The target was a DUF6894 domain-containing protein from Bradyrhizobium, or possibly one domain of it. Its binding site combined a helical surface with neighboring strands and loops.

Target sequence: MPLYFFRIRNGRYSGCADQASEFADRDLAWKEMTNVCADMAAGIARKLQENSEWNMELLDEAKEPVFRIRITSETFE

Starting nanobody (VHH): QLQLVESGGGLVQAGGSLRLSCTASGRVSVAGWFRQGPGKEREFVASIIISFNLMYYADSVKGRFTISRDNAKNTLYLQMNSLKSEDTAVYYCAKAFFYPDDDDGDPVFEADVWGKGTRVTVSS

Folding the sequences together gives this model.
Amino acid sequence: MPLYFFRIRNGRYSGCADQASEFADRDLAWKEMTNVCADMAAGIARKLQENSEWNMELLDEAKEPVFRIRITSETFE
Amino acid sequence: QLQLVESGGGLVQAGGSLRLSCTASGRVSVAGWFRQGPGKEREFVASIIISFNLMYYADSVKGRFTISRDNAKNTLYLQMNSLKSEDTAVYYCAKAFFYPDDDDGDPVFEADVWGKGTRVTVSS
């Protein structure tokens, strides 16, 4: 059963779970990550600054990214 | 529409313990507790990203309070130990968000949906 660490970061801050979470399979872990993203989406959108980003990531046991959801804003001339 | 109902507040002596409960009417992935003391602004207490066990605690409660949940009952808990008079407040359950604060501070937490609150009074 795969183990994943959850991490949230923007360019200067990073928060990561101290313990990995166990899932029945990779697809269930992805689905749960999208549920977290959905719950946070409206709040993130209201607070998103120009030219900024938010990253939600699942990391494997080696702390390497396996899944990422990135929300960004960009301004152009 | 999501509803959050808190319970478990009451009067307790300093040094004592109390467990608050919050029952949600629907699915919540990110939840937390906030409190408002007399004459103070509402402040963050604790949060959890439920399926990934990412928990945050305000420095003032770290080591004394524990957030947890019972998935079968769709219920969030706040176990409060070693209570102090400064913990006197109305405690609110919330569907919460956080975003990192890059001033070396704690994450900033906000909420979409609030419960009505449950009062905790800690006496000497």

Residues were numbered sequentially along each chain, without an antibody numbering scheme. The target's helical surface presented Glu32, Val36, Asp39, Met40 and Lys47, while its strands supplied the hydrophobic Phe6, Ile8 and Trp54. All structures and outcomes came from computational prediction, with no assay behind them. Each variant was made from, and compared with, the baseline, meaning the best design up to that point.

With K95Y swapped in, the binder was predicted to bind much like the baseline. Binder Lys95, at the base of CDR3, had rested against target Asp39, and tyrosine hydrogen-bonded to the same residue. Either long, polar-tipped side chain seemed able to serve here, so the positive charge appeared dispensable. Lysine stayed.

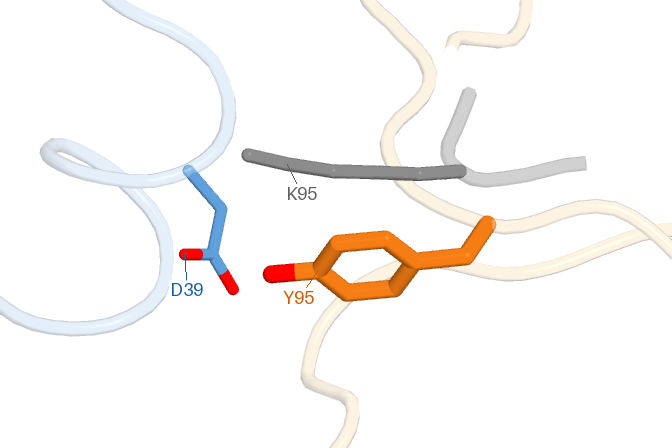
K95Y beside target Asp39, with the old side chain gray, the new one orange and the target residue blue. These views use one predicted model apiece and draw its polar contacts as dashes; some don't hold up in repeat predictions, and the text doesn't count them.

The D102N variant was thought to leave the binder about as able to bind the target. Asp102 in the binder's CDR3 had only grazed target Arg12. Asparagine made a backbone hydrogen bond with that residue and leaned on target Gln49, but these additions brought no clear benefit, and the mutation was not kept.

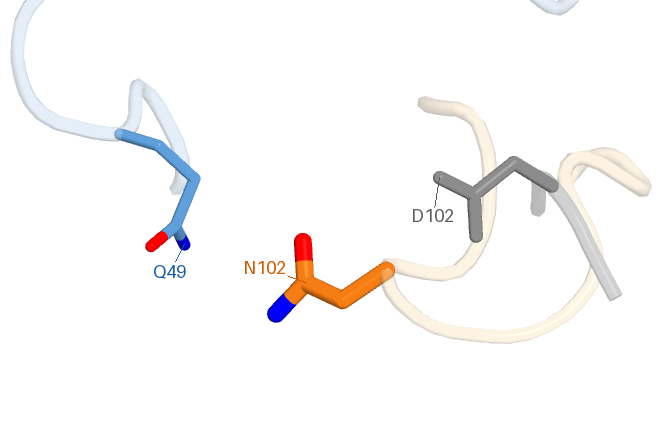
D102N near target Gln49, with the old binder laid onto the new pose.

Incorporating F97L was not expected to alter affinity appreciably. The ring of binder Phe97 had covered Met40 and Gly43 on the target's helical surface, whereas the smaller leucine just brushed target Arg46. Binder Ser29 and Ile49 lost contacts too, but binder Phe52 reached target Met56, and binder Asn53 hydrogen-bonded to target Ala20 and Ser21. Gains and losses may have cancelled. Phenylalanine stayed.

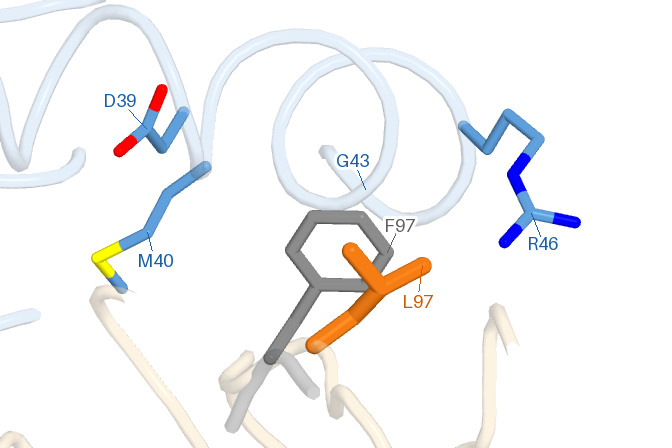
F97L with target Asp39, Met40, Gly43 and Arg46.

The next change was P107I, and the predicted hold on the target was tighter. Pro107 in the binder's CDR3 had lain against target Tyr13, while isoleucine met target Ile8. Binder Phe97, Phe98 and Pro100 also gained contacts with target Lys47, Phe6 and Ile8, respectively. A branched hydrophobic side chain probably helped seat the loop on the nonpolar strand. P107I entered the baseline.

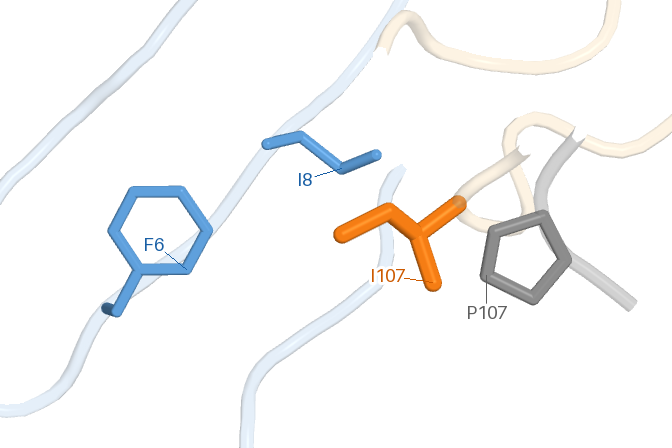
P107I with target Phe6 and Ile8, the old binder laid onto the new pose.

In the D101P variant, the modelled bond with the target was weaker than in the baseline. Binder Asp101 had made a backbone hydrogen bond to target Asn10, but proline merely rested against Asn10 and Tyr13. The pose shifted, and binder Phe97 and Phe98 lost their newly gained contacts. Proline lacks an amide hydrogen and restricts the backbone, either of which could have cost the hydrogen bond. Aspartate was retained.

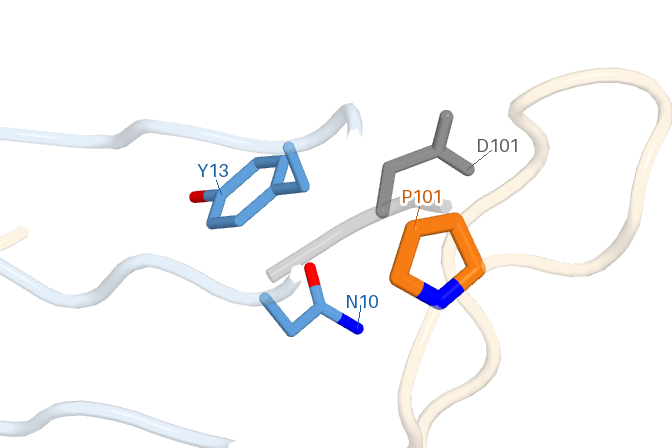
D101P with target Asn10 and Tyr13.

With A96G swapped in, the design ended up a weaker predicted binder. Both residues had only marginal contact with target Met40, yet nearby binder Phe98 came away from target Phe6 and Met40, and binder Ser29 lost its backbone hydrogen bond to target Asp39. Glycine's flexibility may have loosened the start of CDR3, outweighing small gains elsewhere. Alanine stayed.

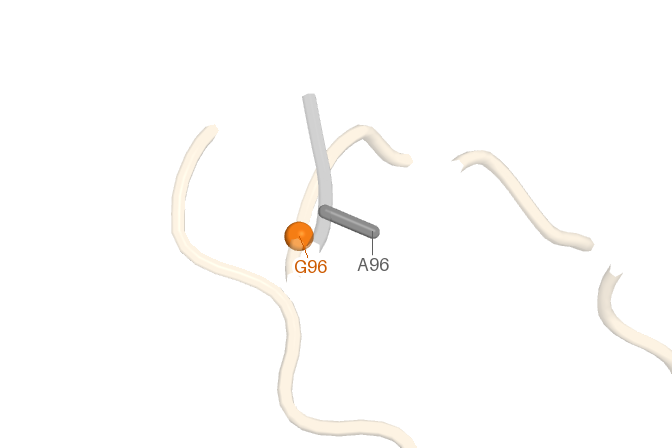
A96G, with no target residue close enough to be drawn.

The F52N variant was predicted to leave the binder far less able to bind. Phe52 in the binder's CDR2 had nestled among target Phe6, Phe23, Met33, Val36 and Leu58, also touching Ser21 and Glu32. Asparagine kept only Ser21, and binder Leu54 and Phe98 both lost target Phe6. A small polar amide was apparently a poor filling for this hydrophobic pocket, and the mutation was dropped.

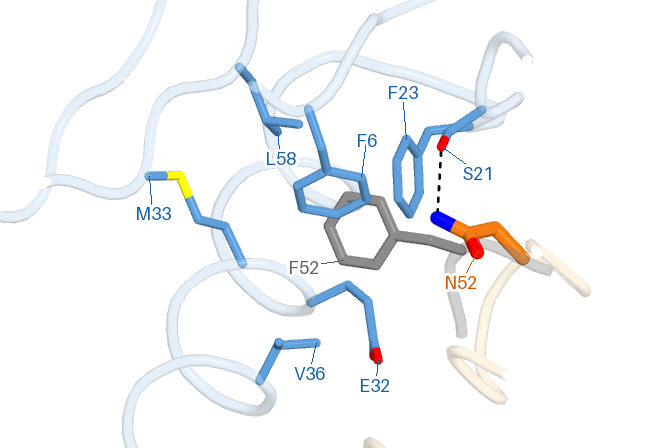
F52N among target Phe6, Ser21, Phe23, Glu32, Met33, Val36 and Leu58.

Incorporating V28Y was expected to boost affinity. At this position in the binder's CDR1, valine and tyrosine alike only skimmed target Asp39, and no contacts changed elsewhere. The contacts therefore did not explain the gain, although an effect on loop shape was possible. V28Y joined P107I in the baseline.

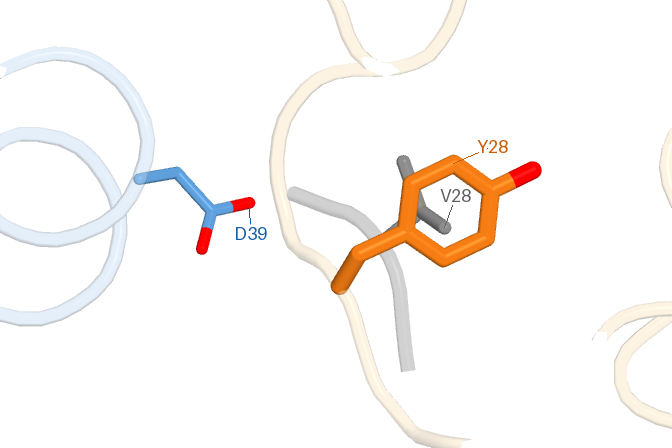
V28Y beside target Asp39.

The change Y99F made the computed hold on the target tighter. Binder Tyr99 had lain against target Ile44 and Lys47, whereas phenylalanine lightly touched Ile8 and Trp54 on the strands. Binder Phe98 gained packing with target Val36 and Trp54, and binder Phe52 with target Met56. Removing the hydroxyl may have let these aromatics settle better, outweighing lost hydrogen bonds to target Asn10 and Tyr13. Y99F was carried forward.

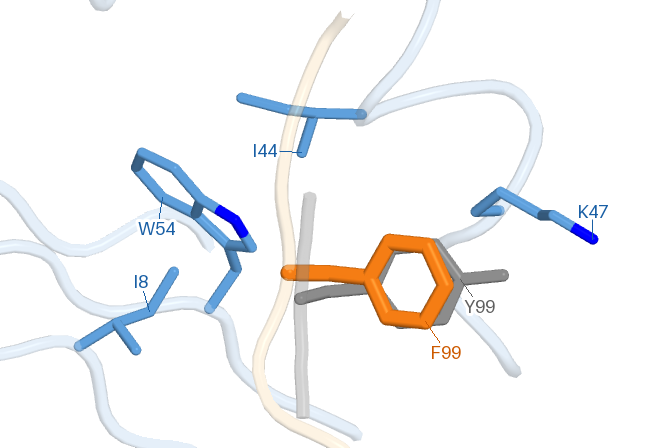
Y99F with target Ile8, Ile44, Lys47 and Trp54.

In the P100V variant, predicted binding was weaker than in the baseline. Binder Pro100 had fitted against target Ile8, Arg9, Asn10 and Trp54. Valine traded Trp54 for Tyr13 and added a backbone hydrogen bond to Asn10, but binder Asp101 and Gly105 lost theirs to target Asn10 and Gly15. The proline ring probably held CDR3 in a shape that supported those bonds, and it was kept.

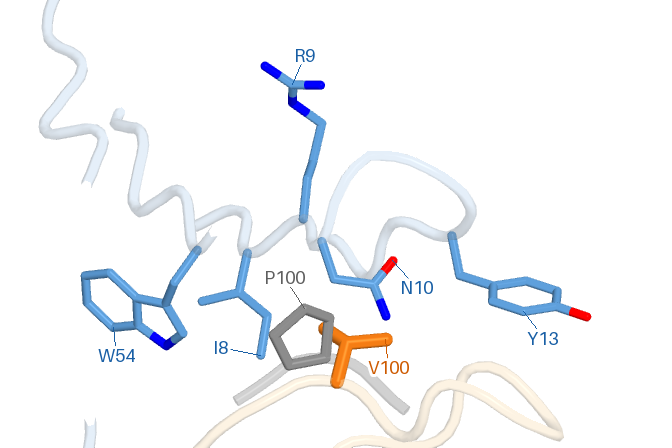
P100V with target Ile8, Arg9, Asn10, Tyr13 and Trp54.

Swapping in Y56R gave a far weaker binder in the prediction. Binder Tyr56, at the edge of CDR2, had made glancing contact with target Phe6 and Ala17. Arginine instead hydrogen-bonded to target Tyr13 in a shifted pose, where binder Phe52 lost target Met56 and its backbone bond to Ser21. New polar contacts elsewhere did not compensate, suggesting that the tyrosine helped orient the binder. It stayed.

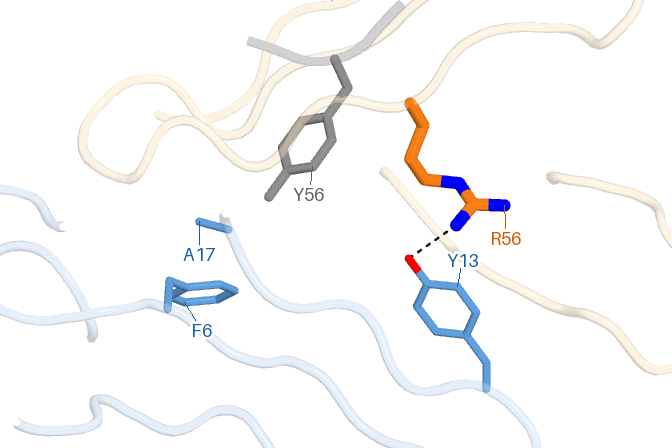
Y56R with target Phe6, Tyr13 and Ala17.

The E110I variant was expected to leave the binder much less able to bind the target. Binder Glu110, late in CDR3, had formed a salt bridge with target Lys47. Isoleucine, with no charge to offer, scarcely reached target Gly43 and Arg46. The pose moved, and binder Phe52 and Leu54 lost contacts, so the salt bridge likely anchored this side of the interface. Glutamate was retained.

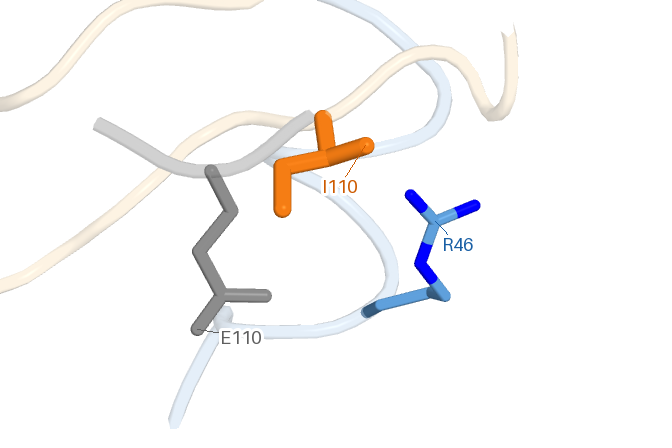
E110I near target Arg46, with the old binder laid onto the new pose.

Incorporating F52M was predicted to reduce affinity sharply. Methionine still touched target Phe6, Met33, Val36 and Met56, but gave up Phe23, Glu32, Leu58 and the backbone hydrogen bond to Ser21. Binder Leu54 and Phe98 also lost packing. Together with F52N, this suggested that hydrophobicity alone was insufficient and that the pocket favored a broad, rigid ring. Phenylalanine stayed.

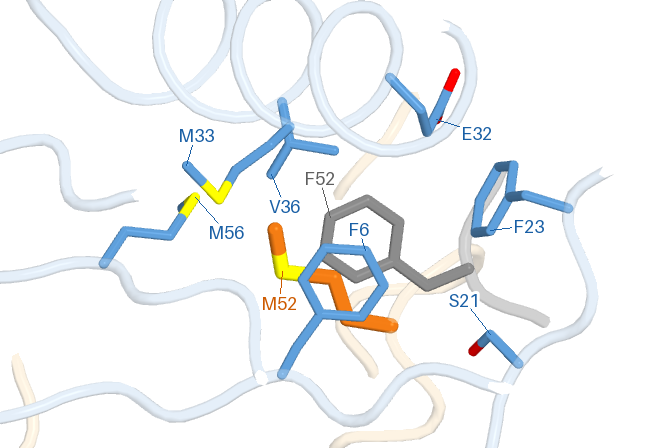
F52M among target Phe6, Ser21, Phe23, Glu32, Met33, Val36 and Met56.

The change I49A made the modelled hold on the target far looser. Ile49 in the binder's CDR2 had pressed against target Phe6, which alanine could hardly reach. The pose shifted, separating binder Phe52 from target Met56 and binder Leu54 from target Gln19. Isoleucine's bulk presumably braced the loop beside the pocket, and the mutation was set aside.

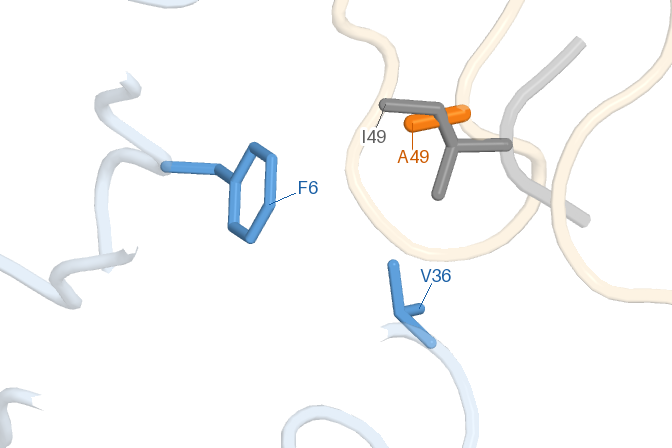
I49A with target Phe6 and Val36.

In the Y28D variant, the computed bond with the target was about as strong as in the baseline. Aspartate, like tyrosine, only grazed target Asp39, while binder Arg27 gained a salt bridge and binder Ser29 a hydrogen bond to that residue. These may have made up for the missing ring, or the earlier gain may have come from removing valine. Tyrosine remained.

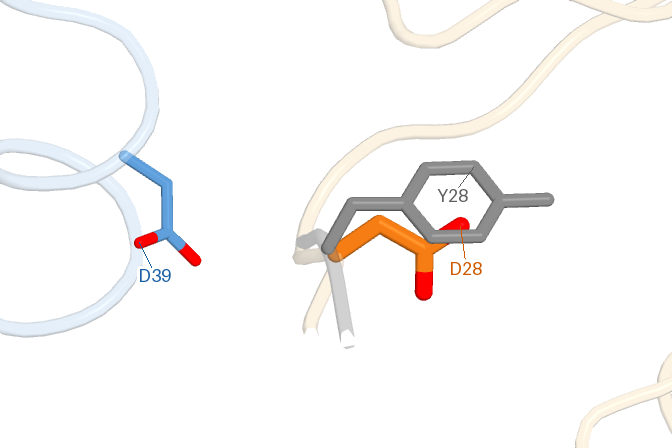
Y28D beside target Asp39.

With D102H swapped in, the binder was expected to bind much like the baseline. Binder Asp102 now hovered at the fringe of target Asn10, Tyr13 and Gln49, and histidine added a backbone hydrogen bond to Asn10. As with asparagine, a polar replacement was tolerated, implying that the negative charge was unnecessary. The baseline was unchanged.

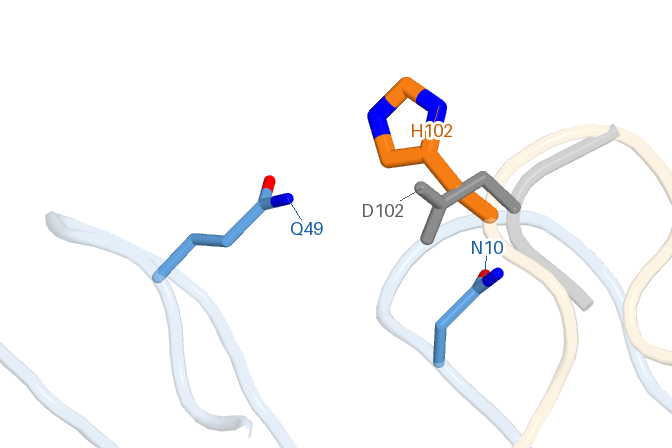
D102H with target Asn10 and Gln49.

The D102I variant was predicted to leave the binder far less able to bind. Isoleucine lay against target Asn10, which aspartate had only brushed, but the pose shifted and binder Phe52 and Leu54 lost contacts. Since asparagine and histidine had been tolerated, the likely problem was a branched, nonpolar side chain in a polar stretch of loop. Aspartate stayed.

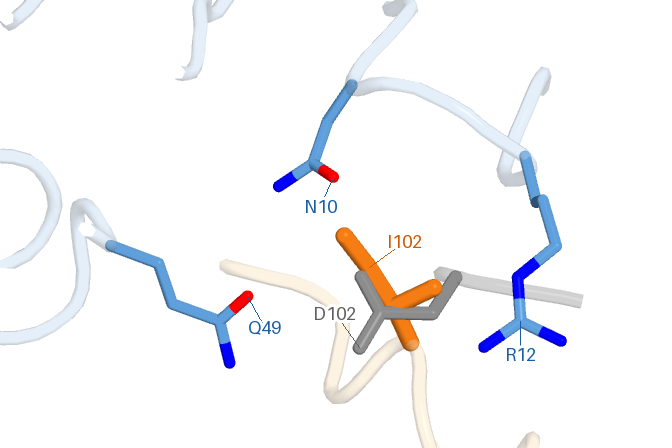
D102I with target Asn10, Arg12 and Gln49.

Incorporating K95T was expected to reduce affinity greatly. In this baseline, binder Lys95 hydrogen-bonded to the backbone of target Asp39, whereas threonine made no lasting contact with the target. The pose moved, again at the expense of binder Phe52 and Leu54. Given the earlier tolerance of tyrosine, reach seemed to matter more than charge. Lysine was kept.

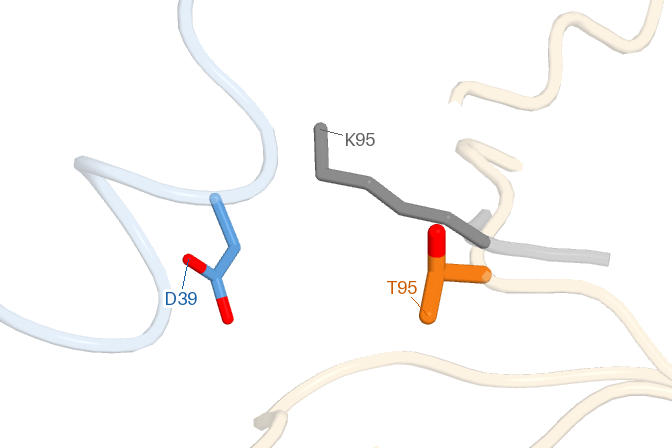
K95T with target Asp39.

In the S51N variant, the modelled bond with the target was weaker than in the baseline. Serine and asparagine both touched and hydrogen-bonded to target Glu32, so the direct contacts did not explain the difference. Neighboring binder Phe52 lost target Met56, hinting that the larger amide disturbed the ring's seating. Serine stayed.

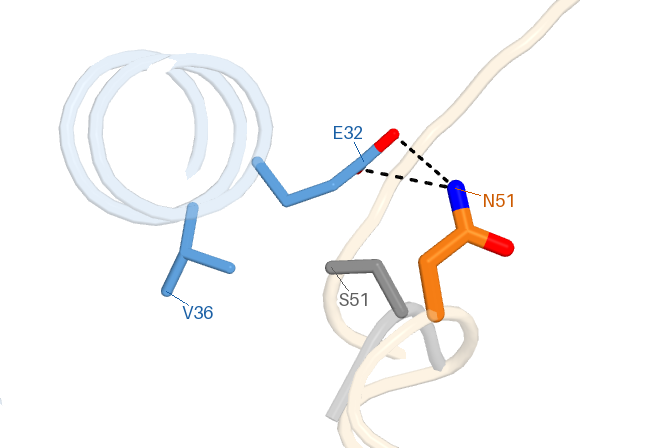
S51N with target Glu32 and Val36.

The best design overall carried V28Y, Y99F and P107I. It was predicted to bind far better than the starting nanobody, and its interface was modelled with confidence.

Final sequence: QLQLVESGGGLVQAGGSLRLSCTASGRYSVAGWFRQGPGKEREFVASIIISFNLMYYADSVKGRFTISRDNAKNTLYLQMNSLKSEDTAVYYCAKAFFFPDDDDGDIVFEADVWGKGTRVTVSS

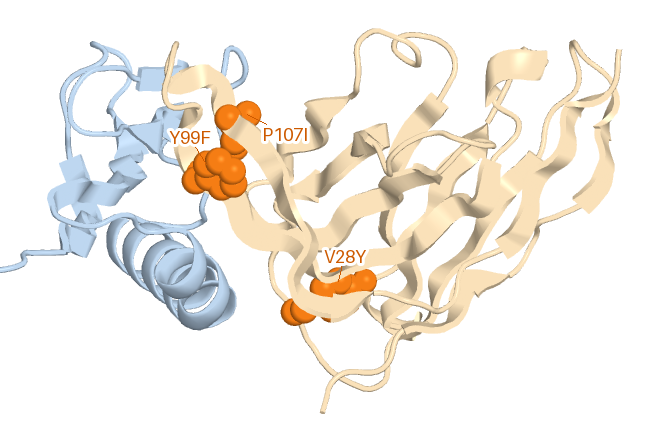
The whole final complex, with the target pale blue, the binder pale orange and the side chains that differ from the start as orange spheres.

The predictions favored a binder with a hydrophobic center. In CDR2, that meant the aromatic Phe52 in the pocket lined by target Phe6, Phe23, Met33 and Val36, supported by a bulky binder Ile49 and a small binder Ser51. In CDR3, it meant Phe98 spanning the target's helical and strand surfaces, phenylalanine over tyrosine at 99, and Pro100 and Ile107 against target Ile8.

Around that center, the predictions favored an acidic binder Glu110 opposite target Lys47, a side chain at 95 long enough to reach target Asp39, and a backbone at 101 able to hydrogen-bond with target Asn10. Binder position 102 accepted the polar residues tried, 97 tolerated leucine, and 28 did well with tyrosine or aspartate.

The changes to avoid in the binder were removing the ring at 52, shortening 49 or 95, enlarging 51, and introducing arginine at 56, glycine at 96, valine at 100, proline at 101 or isoleucine at 102 or 110. Every variant that shifted the pose was predicted to bind more weakly, even when it gained hydrogen bonds or a salt bridge.